# Nanobody binding to a VapC family toxin

The target is a bacterial type II toxin-antitoxin system VapC family toxin.

Target sequence: MLDIDDEARTLAEKIISNKGMPEEFPEDALHIAVAAVNGIEVIITWNIGHLNNPFTRKKIRQIVENQGYACPEICSPDELLEVKK

Starting nanobody, numbered sequentially along the chain: QVQLVESGGGLVQAGGSLTLSCVASGRTSGILSMGWFRQAPGKEREFVAAIELLDGSTNYADSVKGRFTISRDDAKNTVYLQMNSLKPEETAVYYCAAVHVTAFGDSLLLKRYWGQGTQVTVSS

Computed backbone of the complex, before any changes:
């Protein structure tokens, strides 16, 4: 299990403060931040309902990349079943 | 924490054969697939072959089908690339790659790991 450190917490706060994620979902912001800090390429989760807007995902990507990290791709297990390439 | 170490590279004449090995260590239980990429000078890294560790299915770049074979030895956490009928244009650094998955909360996190590369040189 990956540890949550100050670097990840700082990035999560940036995601929320720059309105990439509603402040009601700090755990989701933290999950993205932990993944980004650790160089994760893809996050697979069932819990992406409020992220099911491509413009929201694009905004999160911009925030994460502006902080100097590659942003992981976020998808549901169903999206993985539809991607065959 | 996954480390990948390639071996088996070297100089071979066109038409010859070479076997590459890649040994995985560290948190290997989360590895879903392993494979090979190559990069010639001045070119982008390109896919060569991969094997899925759960079901053993394989995929190959069109340019190597029928000449290269990827295989595995699960007891040694090792994958092999058997390269036959080598061509000079296949001169490149060959990199082992692994796709690793770990759980975090309700999510799965995927990351690719890369080895340091091994040089393959095919002389005419």

All structures and binding outcomes here are computed predictions, not assay measurements.

Round 1. As a result of F104→L + D106→G + S107→M, all in CDR3, predicted affinity increases. Binder residue 107 gives up a hydrogen bond to target T45, and the flexible methionine lies against target D28, H31, I32 and I43. The smaller L104 keeps target H31 and V34 but releases L2 and I4, while G106 only grazes the surface. Added nonpolar contact may outweigh the lost bond, although no change is tested alone. This variant becomes the running best.

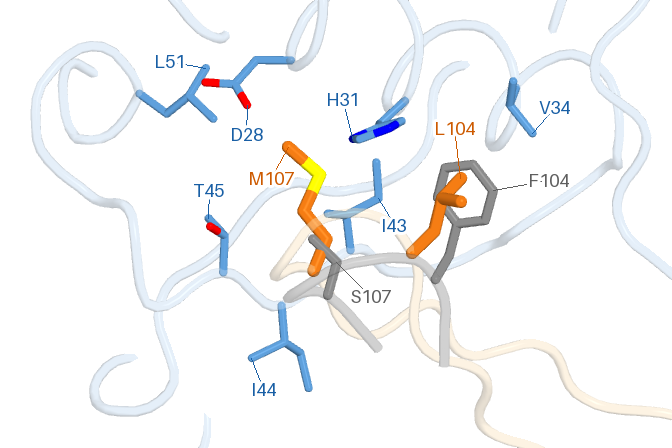
S107→M and F104→L near target D28, H31, V34, I43 and T45, with old side chains gray, new ones orange and target residues blue. Only one of the repeated predictions is pictured each time, with dashes for its possible hydrogen bonds; the text counts only contacts that most of the models share.

Round 2. In the L53→M + L54→S + L108→W variant, predicted recognition of the target is about equal to that of the running best. Binder positions 53 and 54, in CDR2, make no lasting contact before or after. In CDR3, W108 preserves the backbone hydrogen bond to target I44 and the contact with W46, and also rests its ring against I44. The extra contact brings no evident net gain, and the changes are not kept.

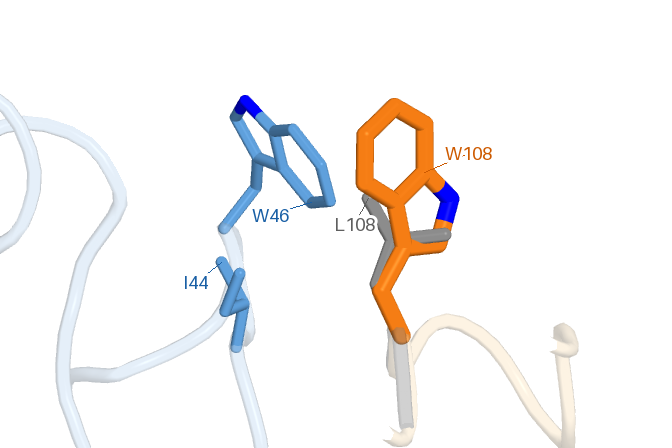
L108→W beside target I44 and W46.

Round 3. The T102→E + G105→Q + L109→I variant is predicted to lose much of its affinity for the target. No reliable complex is modelled, so only the former contacts offer clues. Binder T102 touches target L2, G105 skims H31, and L109 sits against A35, I40 and I43. A charge beside leucine, or branching near the backbone at 109, could suit these nonpolar surfaces poorly. The running best stands.

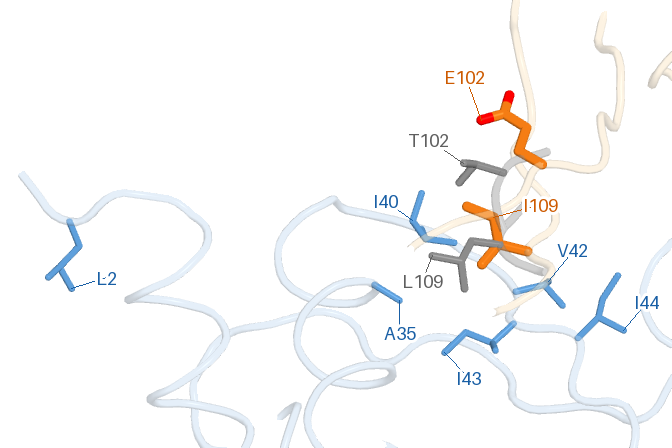
L109→I and T102→E with target L2, A35, I40 and I43.

Round 4. As a result of R27→K + L104→F + L108→Y, predicted affinity decreases. The restored binder F104 reaches target L2 and I4 again, but Y108 loses target W46, and K27 in CDR1 only brushes the target M1 that arginine rested against. Binder G105 gains a backbone hydrogen bond to target H31, while binder T102 and M107 release target L2 and D28, respectively. The larger ring at 104 may displace its neighbors in the loop. The variant is set aside.

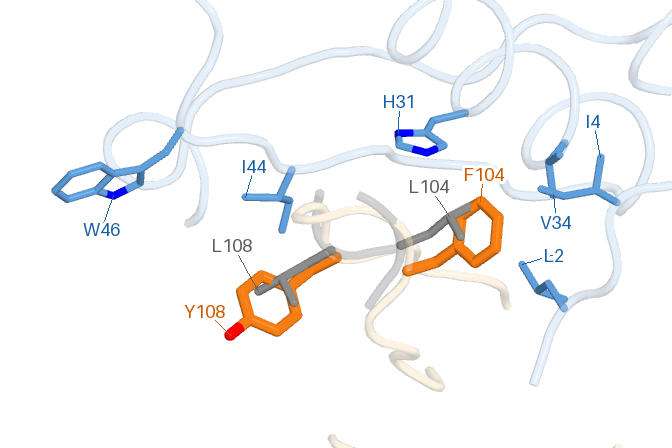
L104→F and L108→Y with target L2, I4, H31, V34, I44 and W46.

Round 5. In the L53→M + T102→F + L108→W variant, predicted recognition is improved over the running best. Binder F102 extends from target L2 to I40, and W108 spans target W46 and L80, placing both rings on hydrophobic surfaces. M53 stays clear of the interface. Binder framework residue F37 gains target K85, while binder K111 loses its hydrogen bond to the target N38 backbone. Since M53 and W108 give no net gain alongside S54 in round 2, F102 is a likely contributor, perhaps together with W108. All three changes are carried forward.

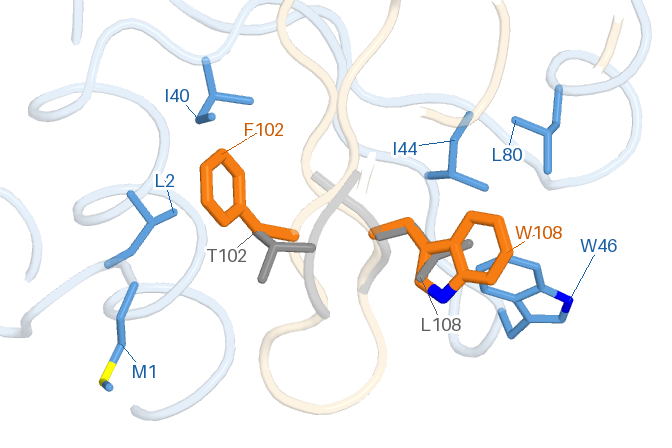
L108→W and T102→F with target L2, I40, W46 and L80.

Round 6. The L104→I + G105→R + L110→H + R112→I variant is expected to lose affinity sharply, and its placement on the target is uncertain. In the running best, binder L110 forms backbone hydrogen bonds with target E41 and V42 and lays its side chain over V42 and I44. Histidine is more polar than this strand surface probably favors, and I112 removes a positive charge near target E41. The altered shape at 104 and added bulk at 105 could also contribute. None is kept.

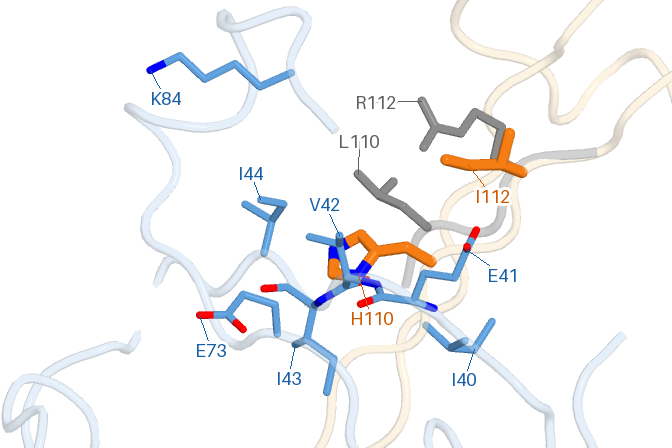
L110→H and R112→I, laid onto the earlier design's pose, near target E41, V42 and I44.

Round 7. As a result of L104→K + G106→A + W108→Q, predicted affinity falls steeply, and no dependable binding geometry emerges. Lysine brings a charge to where binder L104 meets target H31 and V34, and glutamine removes the ring that covers target W46 and L80. Binder G106 runs along target residues 44 to 47, where even a methyl group may restrict the loop. The running best is unchanged.

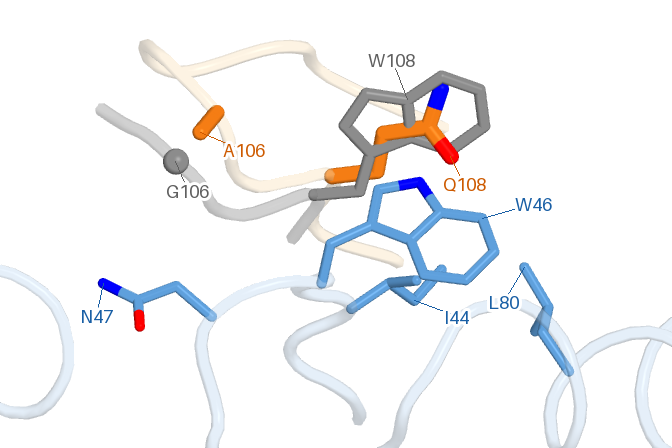
W108→Q and G106→A with target I44, W46, N47 and L80.

Round 8. In the L104→I + L109→N + L110→M variant, predicted recognition is far poorer than in the running best. The complex cannot be modelled with confidence. Asparagine puts a polar amide where binder L109 meets target A35, I40 and I43, plausibly giving up water without finding a partner. I104 and M110 remain hydrophobic but reshape the side chains facing the target's helix and strand, respectively. The changes are discarded.

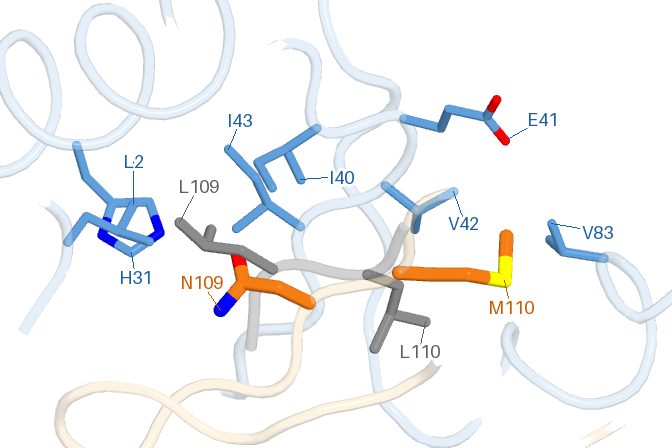
L110→M and L109→N with target I40, E41, V42 and I43.

Round 9. The F102→N + A103→R + W108→L + R112→S variant is predicted to lose affinity for the target. Binder N102 keeps target L2 but not I40, and L108 retains its backbone bond to target I44 while losing W46 and L80. R103, like the alanine before it, finds no stable partner. New hydrogen bonds, from binder S112 to target E41 and from binder K111 to target N38, apparently fail to repay the lost aromatic contact. The running best stays.

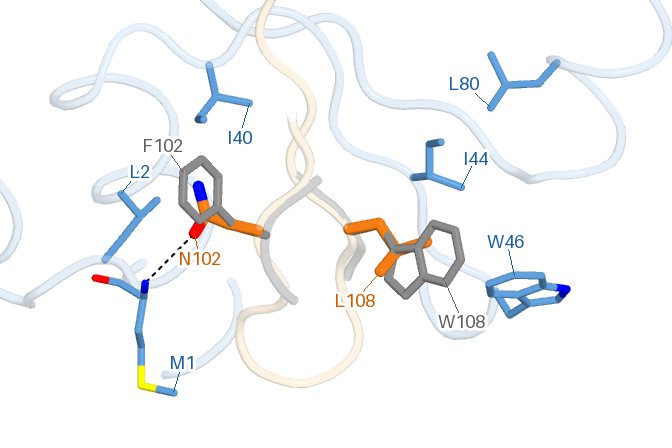
W108→L and F102→N with target L2, I40, W46 and L80.

Round 10. As a result of L104→S + W108→Y + L110→F + K111→T, predicted affinity drops heavily, with no trustworthy placement of the nanobody. Serine is probably too small and polar to replace binder L104 against target H31 and V34. Tyrosine offers target W46 and L80 a smaller ring, and F110 may crowd target V42 and I44. Binder K111 makes only glancing contact beforehand, so its replacement is a less obvious cause. Nothing is carried forward.

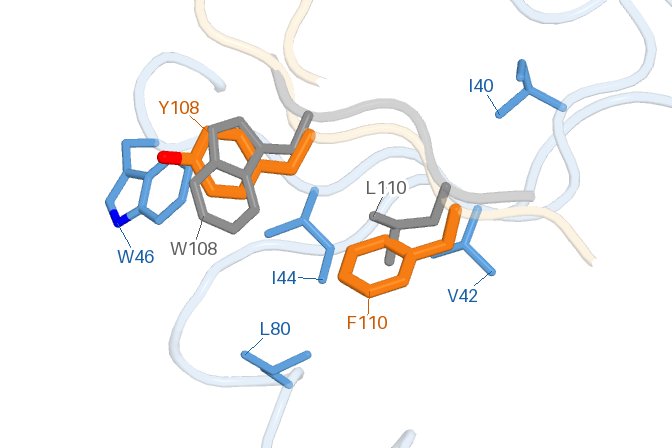
L110→F and W108→Y with target V42, I44, W46 and L80.

Round 11. In the M53→R + F102→L + W108→L variant, predicted recognition is much poorer than in the running best. Binder L102 touches target M1 and L2 but misses I40, and L108 touches target I44 and W46 but misses L80. Binder L110 also loses side-chain contact with target V42, while binder R112 gains a salt bridge to target E41. R53 makes no lasting contact. Shorter reach at 102 and 108 fits a loss, but the contacts do not explain why it exceeds that of round 9. The variant is dropped.

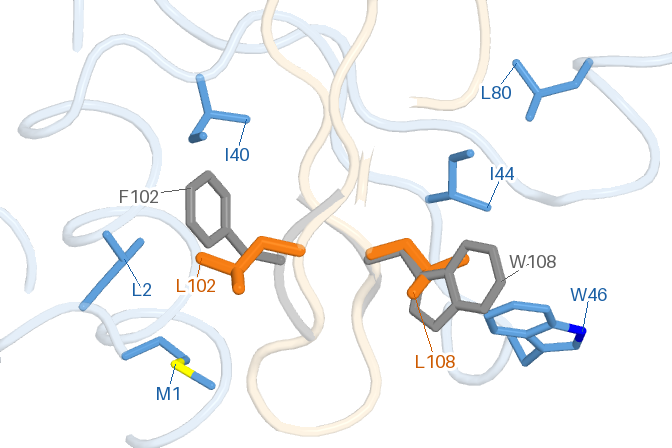
W108→L and F102→L with target M1, L2, I40, I44, W46 and L80.

Round 12. The L104→V + G106→T + L109→W variant is expected to lose a great deal of affinity, and no convincing complex is found. Valine shortens the binder's reach toward target H31 and V34, while threonine puts a branched side chain close to the end of the target strand. Tryptophan may be too large for the space binder L109 fills among target A35, I40 and I43. The running best remains.

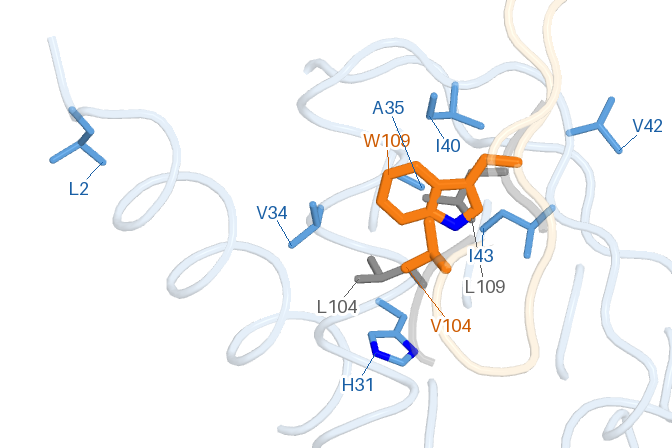
L109→W and L104→V with target H31, V34, A35, I40 and I43.

Round 13. As a result of S33→T + E52→V + L54→S + V99→T, predicted affinity increases. None of these binder positions previously holds a steady contact. Now T33 in CDR1 and V52 in CDR2 meet target K84, T99 in CDR3 grazes target V83, and S54 remains free. Binder F47 and A50 take over contact with target K85 from binder F37. Lysine has a long hydrocarbon stem, which may explain how valine engages K84 where glutamate does not. The four changes, whose effects are not separated, enter the running best.

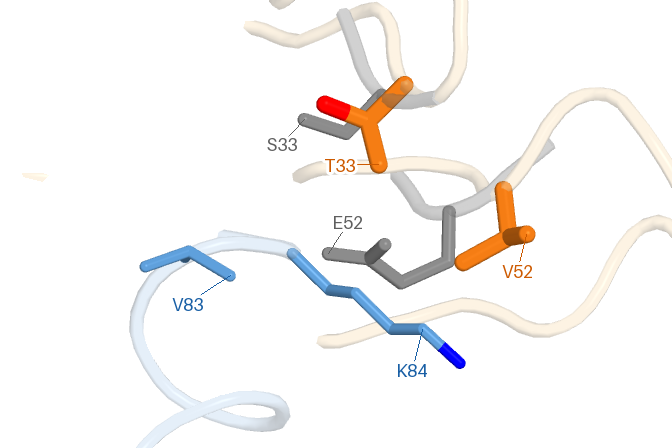
E52→V and S33→T beside target V83 and K84.

Round 14. In the V52→Q + F102→L + R112→H variant, predicted recognition is far below that of the running best. Binder Q52 and T33 no longer meet target K84, and binder F47 and A50 release target K85. H112 adds a hydrogen bond to target E41 but loses the one arginine makes to the K85 backbone. Binder L102 keeps only target L2, losing M1 and I40. Release of the target's C-terminal end and reduced cover at 102 probably both matter. The changes are not retained.

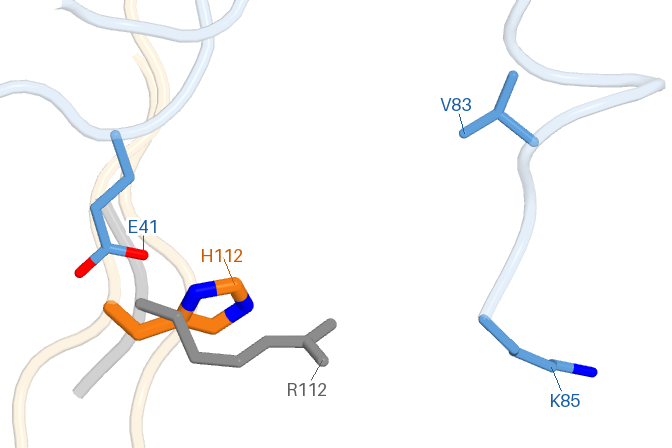
R112→H with target E41, V83 and K85.

Round 15. The F102→Y + G105→K + L110→V + K111→R variant is predicted to lose affinity by a wide margin. The shorter binder V110 keeps its backbone bonds and target V42 but loses I44 and V83. Binder Y102 releases target M1, K105 finds no partner, and binder L104 and M107 lose target V34 and D28, respectively. Binder R111 bonds to the target N38 backbone and binder G106 to target T45, yet these gains seem not to offset the thinner packing. The running best holds.

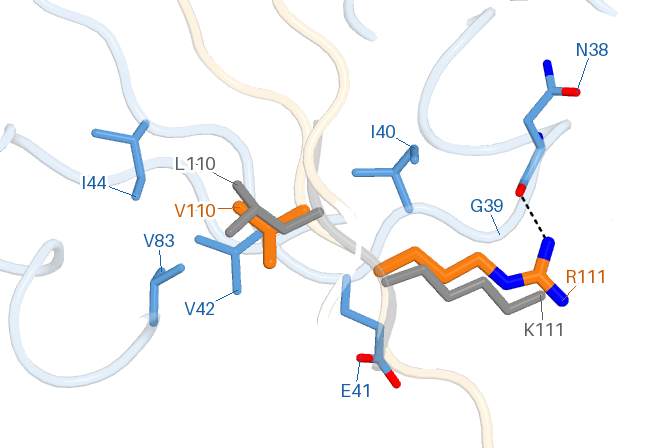
L110→V and K111→R with target N38, V42, I44 and V83.

Round 16. As a result of T99→A + L109→M + R112→Q, predicted affinity decreases greatly, and the binding geometry is left unresolved. Unbranched methionine may fit target A35 and I40 less well than binder L109 does. Q112 lacks the charge and reach of the arginine that bonds to the target K85 backbone, and A99 trims a side chain only just touching target V83. The changes are not adopted.

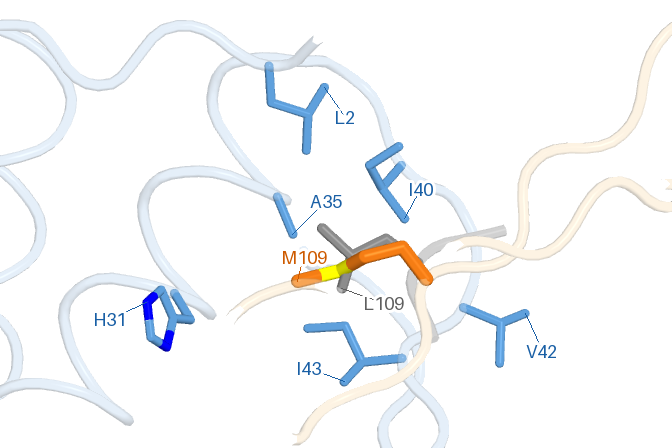
L109→M with target A35, I40 and I43.

The best design overall is that of round 13, which also carries the changes of rounds 1 and 5. It is predicted to bind far better than the starting nanobody, with moderate confidence in the modelled interface.

Final sequence: QVQLVESGGGLVQAGGSLTLSCVASGRTSGILTMGWFRQAPGKEREFVAAIVMSDGSTNYADSVKGRFTISRDDAKNTVYLQMNSLKPEETAVYYCAATHVFALGGMWLLKRYWGQGTQVTVSS

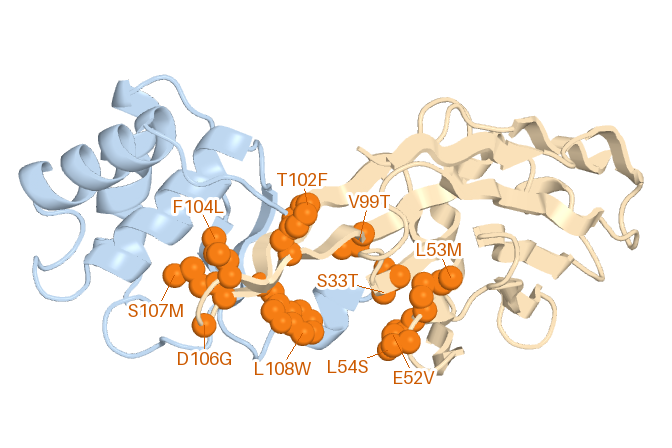
The whole final complex, with the target pale blue, the binder pale orange and side chains that differ from the start as orange spheres.

The predictions favor a CDR3 whose backbone, at binder positions 106, 108, 110 and 112, hydrogen-bonds along target E41 to W46, with fitted hydrophobic side chains around it. Binder F102 covers target M1, L2 and I40, and binder W108 covers target W46 and L80. Binder M107 reaches target D28, I32, I43 and T45. Leucine is favored at binder 104 against target H31 and V34, at 109 against A35 and I40, and at 110 against V42, I44 and V83. Compact, uncharged side chains at binder 33 and 52 suit target K84, while binder F47, A50 and R112 engage target K85.

The predictions disfavor replacing these leucines, even with similar residues, adding side chains at binder G105 or G106, shrinking the rings at 102 and 108, and trading packing for additional polar bonds. Every round combines changes, so each preference is an inference from groups of changes.